# Reshaping a nanobody against ribosomal protein eS17

The starting design is a 123-residue nanobody that sits against helices and a loop of small ribosomal subunit protein eS17, from Nitrososphaerota. All structures and binding effects described here are computed, and none has been measured.

Target sequence: MDRIRRISQTLLQRYPDRFTTDFEKNKEVLSELTIISSKTLRNHIAGYITKTLKTGSEEKEVIEAEAQAVQ

Starting nanobody: QVQLQESGGGLVQAGGSLRLSCTASGRTSSIFAMGWFRQAPGKEREFVATVFLTDGSTDYADSVKGRFTISRDNAKNTVYLQMNSLKPEDTAVYYCAAEDLLRLNFDDDGYYWGQGTQVTVSS

The two are predicted to dock like this:
């Protein structure tokens, strides 16, 4: 497991309600929760978190739409 | 802020076993991974093993897979490295390392380091 994924999943587990699908907001949240000395590292972590939540959000919307349609 | 204390090093015959311990103290609530590196005379420090405190997953260098096992004590902040089937090429100073959400960086500066413990494997 690479370090970017590891750090990102730790943050999502510890702070599940602090991150969103908005990359710029996620960078701000990272600055509140962590001390990251490298801008490149921060951007990679924020990008990974954003992508993870976008994928999860899209899957949830499909599942809910299908559940509603089964009526 | 975080101090790491290793123990358990020593002299052992080839084929023997040792168990290293590392205890973290200080502000440990944001540590999310702990592990081991080693440095032999005249060589660069190399990764040995890590355990991730969030999900318990582990990773090992190819040179130690099947012989070394990293584990975490039920009491928080302590990790162990069980080293079996030791070879002379395992001779090195072994360093405990910790990763902390409040000290993230790409390089060695992104880790807290112990002072090291010597492991010597005689043939």
């Amino acid at each position: 497991m690479d370090r970017i994924r590891r750090i990102s999943q730790t943050l999502l587990q510890r702070y599940p309600d602090r991150f969103t699908t908005d990359f710029e907001k996620n960078k701000e949240v990272l600055s509140e929760l962590t001390i990251i000395s490298s801008k490149t590292l921060r951007n990679h972590i924020a990008g990974y978190i954003t992508k993870t939540l976008k994928t999860g959000s899209e899957e949830k919307e499909v599942i809910e739409a299908e559940a509603q349609a089964v009526q | 802020q975080v101090q790491l204390q290793e123990s358990g090093g020593g002299l052992v015959q080839a084929g023997g076993s040792l168990r290293l311990s590392c205890t973290a103290s200080g502000r440990t609530s944001s540590i999310f991974a702990m592990g081991w590196f080693r440095q032999a005379p005249g060589k660069e420090r190399e990764f040995v093993a890590t355990v991730f405190l969030t999900d318990g997953s582990t990773d090992y260098a190819d040179s130690v897979k099947g012989r070394f096992t990293i584990s975490r004590d039920n009491a928080k902040n302590t990790v162990y490295l069980q080293m079996n089937s030791l070879k002379p090429e395992d001779t090195a100073v072994y360093y405990c390392a910790a990763e902390d959400l409040l000290r993230l960086n790409f390089d060695d500066d992104g880790y807290y380091w112990g002072q090291g413990t010597q492991v010597t494997v005689s043939s």

Numbering runs sequentially along each chain, without an antibody scheme.

CDR3 makes most of the contacts. Its L101, L102 and L104 lie along the target loop spanning T34 to S38, and L101 and L104 pair backbone to backbone with that loop. The nanobody's E99 forms salt bridges with target R3 and R6, while N105, F106, G110 and Y111 also gather around R3.

From CDR1, F32 rests on target I7 and T10, and S29 and I31 make backbone hydrogen bonds to target R14. From CDR2, F52 leans against target R6.

Each design mutates the reference, meaning the best design so far, and is compared with it.

## 1. F52Y and F106E

This pair of mutations underperforms the starting design in silico. Originally, F52 in CDR2 touches target R6, while F106 in CDR3 covers target S38, T40 and L41 and makes a backbone hydrogen bond to R3. The mutations add a hydroxyl to one ring and replace the other with a charge. No reliable binding arrangement emerges, so the loss cannot be assigned to either. The starting design remains the reference.

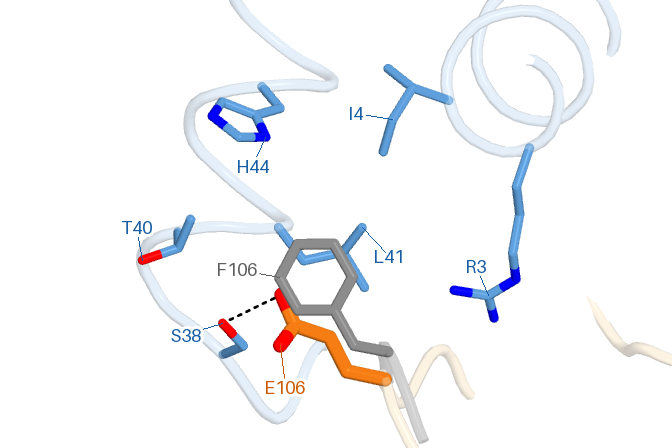
F106E near target R3, S38, T40 and L41, with the old side chain gray, the new one orange and target residues blue. The close-ups each come from a single predicted structure, whose polar contacts are dashed; the discussion ignores those that don't recur across predictions.

## 2. F52Q and N105S

Together, F52Q and N105S are predicted to bind much more tightly. Q52 still lies against target R6, but its amide adds hydrogen bonds to R6 and T10, which phenylalanine cannot make. In CDR3, S105 keeps the backbone bond to target R3 and hydrogen-bonds to S37, which N105 only touched. The nanobody's F106 loses contact with target S38.

Both mutations give polar target residues a partner, a plausible source of the gain, though their shares are unknown. This design becomes the reference.

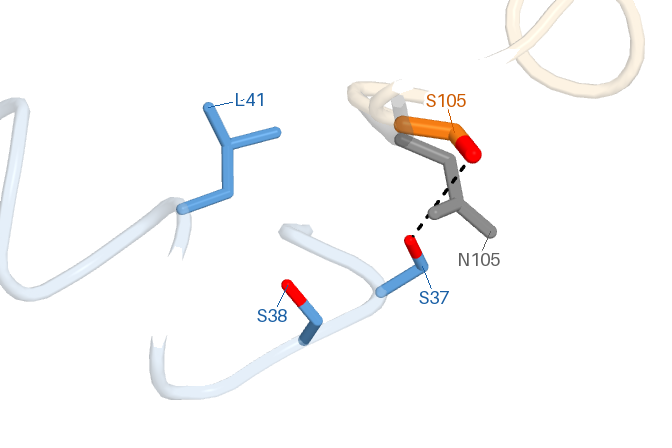
N105S beside target S37, S38 and L41.

## 3. L102I

The predicted effect of L102I is strongly negative. In the reference, this CDR3 leucine rests against target T34 and I35; with isoleucine, the complex cannot be modelled with confidence. The two side chains are the same size, but isoleucine branches closer to the backbone, which may disturb the neighboring backbone pairing with the target loop. Leucine stays.

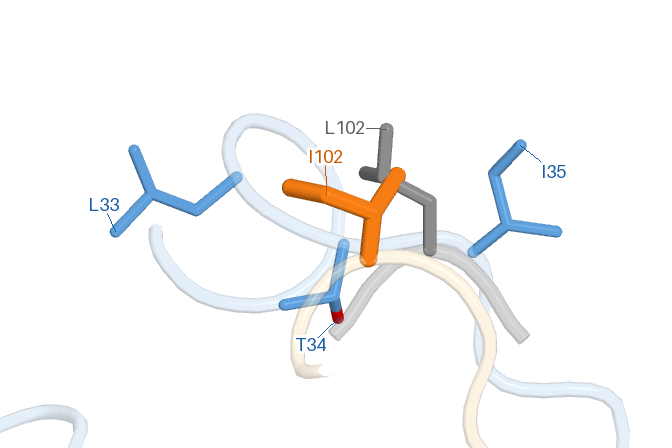
L102I next to target L33, T34 and I35.

## 4. S57T and L102W

Combining S57T with L102W is predicted to be deleterious. Position 57 in CDR2 makes no persistent contact with the target as either serine or threonine. W102 retains target I35 but gives up T34, so the larger side chain touches less of the loop. That suggests a poorer fit, although an indirect effect of S57T is possible. Neither mutation is kept.

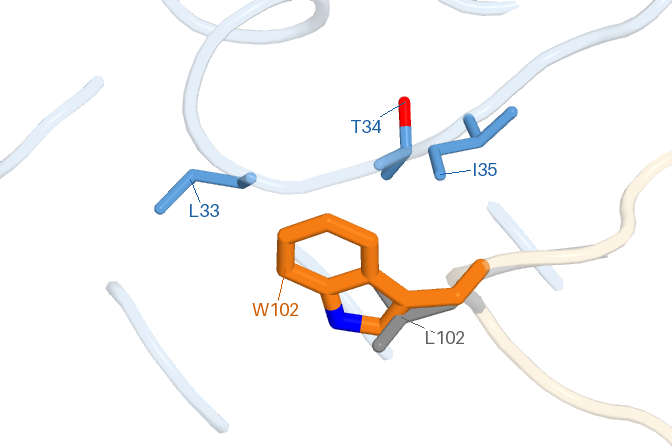
L102W alongside target L33, T34 and I35.

## 5. F32M

With F32M in CDR1, the nanobody is predicted to bind more weakly. Methionine keeps the ring's contacts with target I7 and T10 and also reaches R6. Elsewhere, however, Q52 loses its hydrogen bond to target R6, S105 loses its bond to target S37, and L101 leaves target T10. The rigid ring may support the surrounding interface better than a flexible chain does, and F32 is retained.

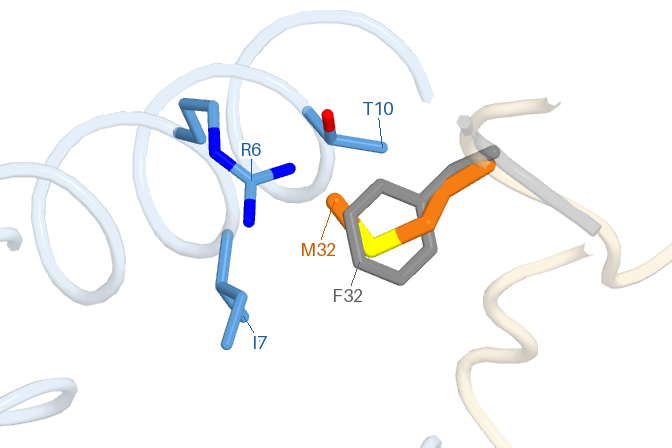
F32M with target R6, I7 and T10.

## 6. Y111D

Y111D underperforms by a wide margin in silico. The CDR3 tyrosine lies against target R3, and although an aspartate might seem a natural partner for arginine, no dependable complex is predicted. An aromatic ring offers arginine a broad face, which a short carboxylate probably cannot replace. The reference keeps Y111.

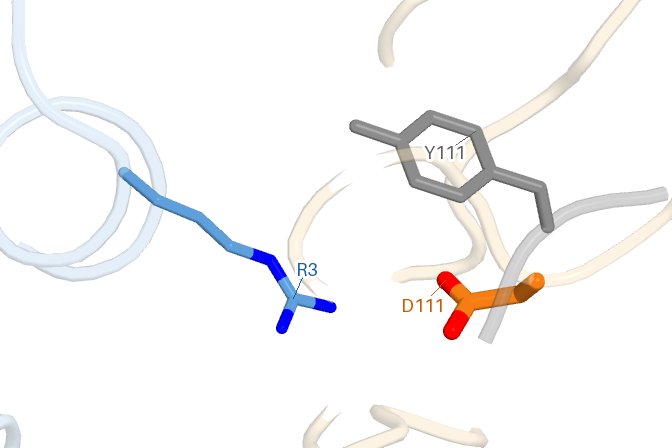
Y111D and target R3.

## 7. L101W

The L101W design is predicted to bind far worse. In the reference, L101 bridges two parts of the target: its side chain meets T10, L11 and R14 on the helix, while its backbone bonds to I35 in the loop. Tryptophan leaves the binding mode unresolved. Its double ring may be too bulky to fit while that backbone pairing holds, and it is dropped.

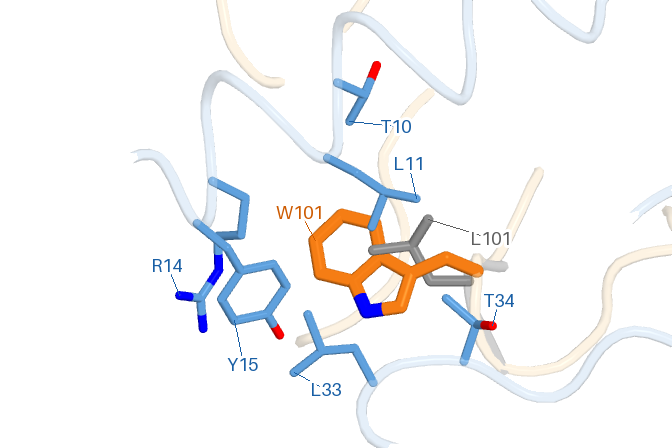
L101W among target T10, L11, R14, Y15, L33 and T34.

## 8. Q52Y

Placing tyrosine at position 52 is predicted to be strongly deleterious. Y52 still touches target R6, but the glutamine's hydrogen bonds to R6 and T10 disappear, as does the bond from S105 to target S37. This single mutation suggests that the amide matters, and that a hydroxyl on a rigid ring is no substitute. It also makes tyrosine a suspect in design 1. Q52 remains.

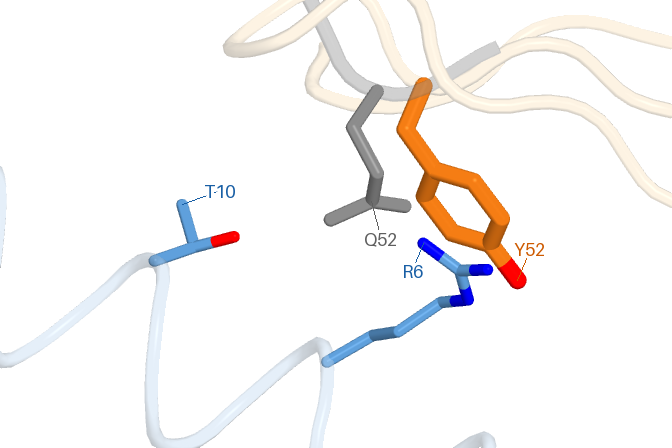
Q52Y facing target R6 and T10.

## 9. E99L and D107Y

For E99L with D107Y, the predicted effect is large and negative. Both remove an acid from CDR3: E99 forms salt bridges with target R3 and R6, whereas D107 only grazes R3. The mutant has no trustworthy placement on the target. Losing the salt bridges is the likelier cause, but this pair cannot establish that, and both mutations are discarded.

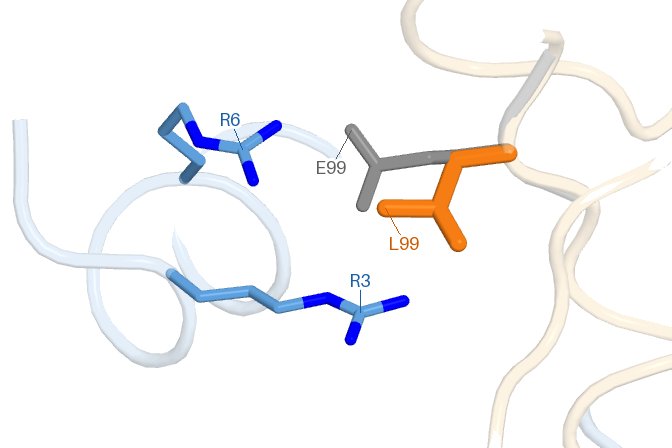
E99L near target R3 and R6, with the variant laid onto the earlier design's pose.

## 10. L104F

L104F is predicted to weaken binding sharply. The leucine nestles against target I7, T34 and I36, while its backbone bonds to I35 and S37. With phenylalanine, the prediction fails to settle on a convincing complex. A ring is just as nonpolar but wider and stiffer, so it could pry this part of CDR3 away from the target loop. L104 is kept.

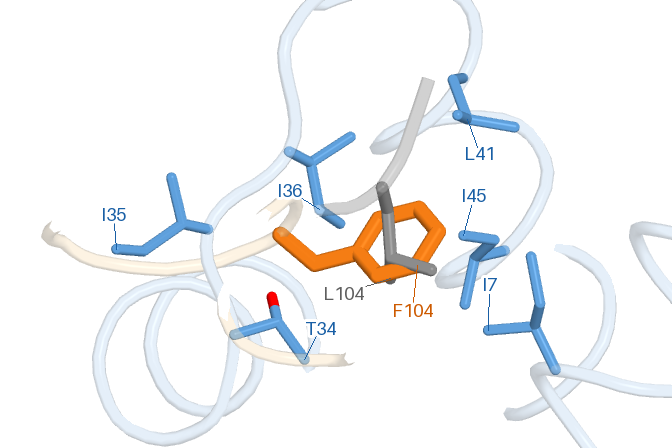
L104F among target I7, T34, I35, I36, L41 and I45, with the variant laid onto the earlier design's pose.

## 11. L102Y and Y111L

The design carrying L102Y and Y111L underperforms in silico. Y102 preserves the contacts with target T34 and I35 and extends to L33, but L111 no longer holds on to target R3. Losing the ring at 111 would fit the result for Y111D, though tyrosine at 102 could carry its own cost. The reference is unchanged.

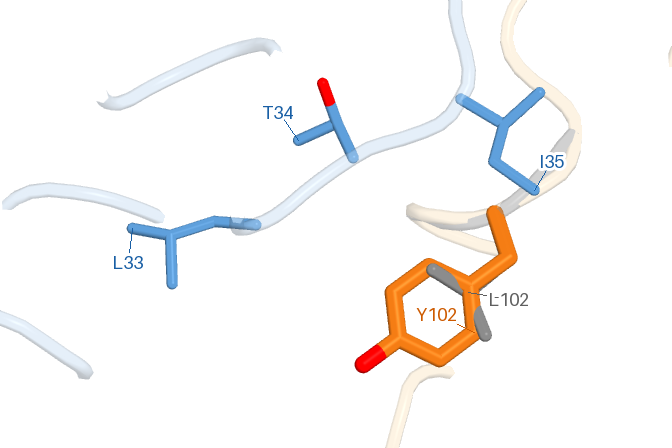
L102Y beside target L33, T34 and I35.

## 12. Q52W and E99S

Q52W plus E99S is predicted to bind much more weakly. Both positions normally engage target R6, with Q52 also bonding to T10 and E99 to R3. A bulky ring replaces the amide, a small neutral side chain replaces the acid, and the resulting complex is too uncertain to interpret. Either mutation could be responsible, and neither goes forward.

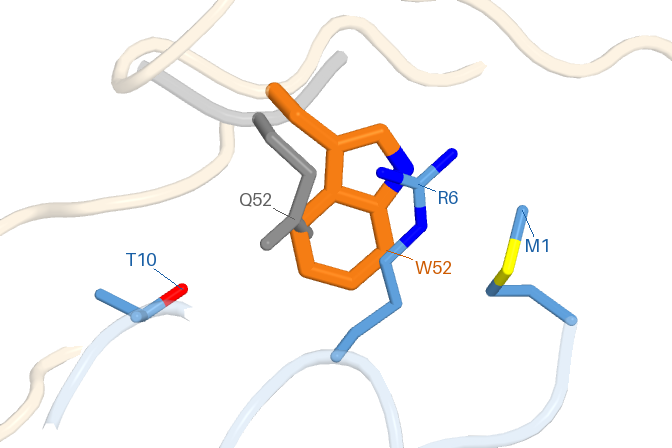
Q52W near target M1, R6 and T10.

## 13. E99D

On its own, E99D has a strongly negative predicted effect. Aspartate keeps the charge and is only one methylene shorter, yet no credible bound arrangement is found. The salt bridges to target R3 and R6 seem to need glutamate's reach as well as its charge, which also fits the designs carrying leucine or serine here. E99 stays.

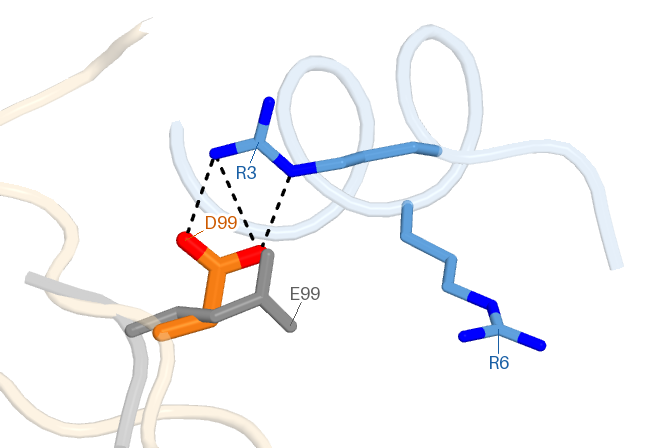
E99D with target R3 and R6.

## 14. F106E

F106E alone outperforms the reference in silico. The phenylalanine's contacts with target T40 and L41 and its backbone bond to R3 give way to a glutamate that touches and hydrogen-bonds to target S38. L104 also loses contact with target T34, and S105 loses its bond to target S37.

A polar partner may suit the serine-rich end of the target loop, although the contacts explain the net gain only partly. The same mutation appeared in design 1, alongside F52Y and in a different background, which shows how a combination can hide a useful change. This design is the new reference.

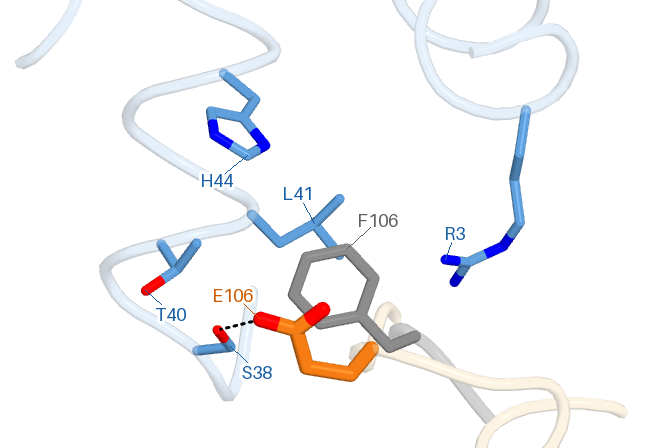
F106E near target R3, S38, T40, L41 and H44.

## 15. T54D

In CDR2, T54D is predicted to be beneficial. The threonine hydrogen-bonds to target Q13 and touches R14. Aspartate gives up the Q13 bond but stays against R14 and forms a salt bridge with it, while L101 loses its own contact with that arginine. Pairing the positive charge appears to outweigh those losses, so D54 joins the reference.

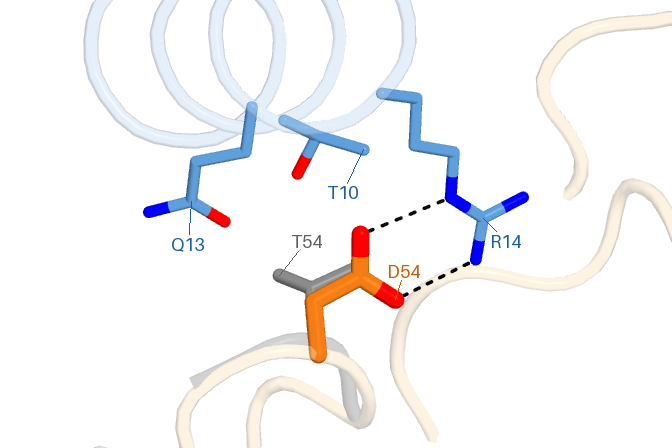
T54D beside target T10, Q13 and R14.

## 16. I31T

I31T is predicted to be neutral. This CDR1 position meets target R14 through a backbone hydrogen bond, and threonine preserves it. Because the side chain makes no contact of its own, a smaller, more polar one seems to matter little. The reference keeps I31.

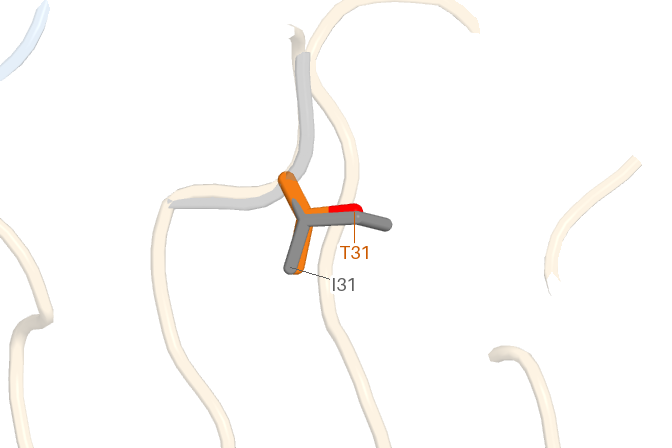
I31T, with no target residue close enough to be drawn.

## 17. L101F

Phenylalanine at 101 is predicted to bind worse than leucine. F101 maintains the contacts with target T10 and L11 and the backbone pairing with I35, and adds contacts with R14 and T34. Meanwhile, Q52 loses its hydrogen bond to target R6. As with tryptophan, extra bulk may strain the fit, so touching more of the target need not help. L101 is retained.

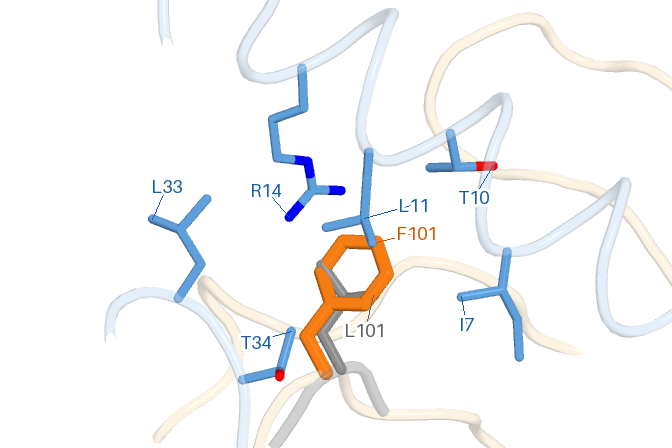
L101F among target I7, T10, L11, R14, L33 and T34.

## 18. I31V

Shortening the side chain with I31V leaves predicted binding essentially unchanged. The backbone hydrogen bond to target R14 survives, just as it does with threonine, again suggesting that the main chain does the work here. The mutation is not adopted.

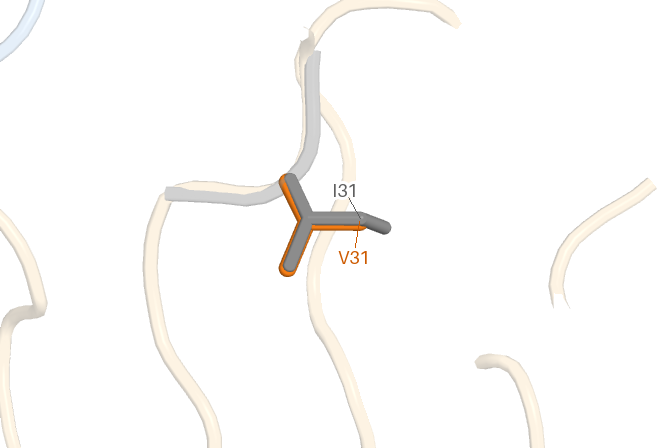
I31V, with no target residue within drawing range.

## What this target wants from a binder

The best design overall is design 15, which carries F52Q, T54D, N105S and F106E. It has a confidently modelled interface and is predicted to bind far better than the starting nanobody.

Final sequence: QVQLQESGGGLVQAGGSLRLSCTASGRTSSIFAMGWFRQAPGKEREFVATVQLDDGSTDYADSVKGRFTISRDNAKNTVYLQMNSLKPEDTAVYYCAAEDLLRLSEDDDGYYWGQGTQVTVSS

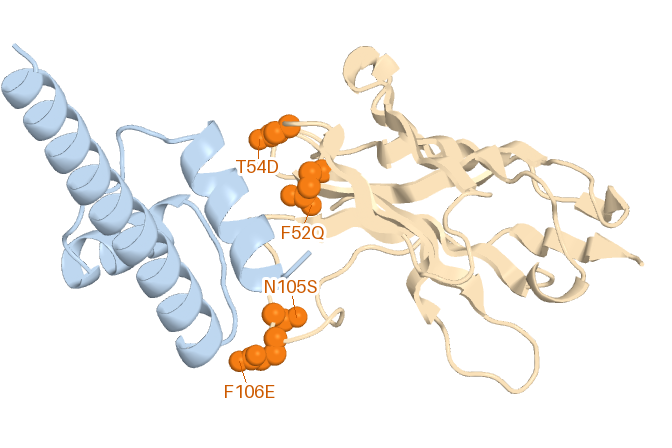
The final complex, with the target pale blue, the nanobody pale orange and side chains that differ from the start shown as orange spheres.

The predictions favor leucines at binder positions 101, 102 and 104, with 101 and 104 pairing through their backbones with target I35 and S37. In the final model, these side chains cover target I7, T10, L11 and T34 to I36. They also favor keeping the rings of F32, against target I7 and T10, and Y111, near target R3.

Around that core, the predictions favor well-placed polar groups: glutamate at 99 for target R3 and R6, glutamine at 52 for R6 and T10, aspartate at 54 for R14, and glutamate at 106 for S38. Serine at 105 keeps a backbone bond to target R3, though its separate value is untested. Position 31 contributes through its backbone and tolerates threonine or valine.

The changes to avoid, by these predictions, are aromatic rings at 52 or in place of the core leucines, isoleucine at 102, a shorter or uncharged side chain at 99, and loss of the ring at 32 or 111.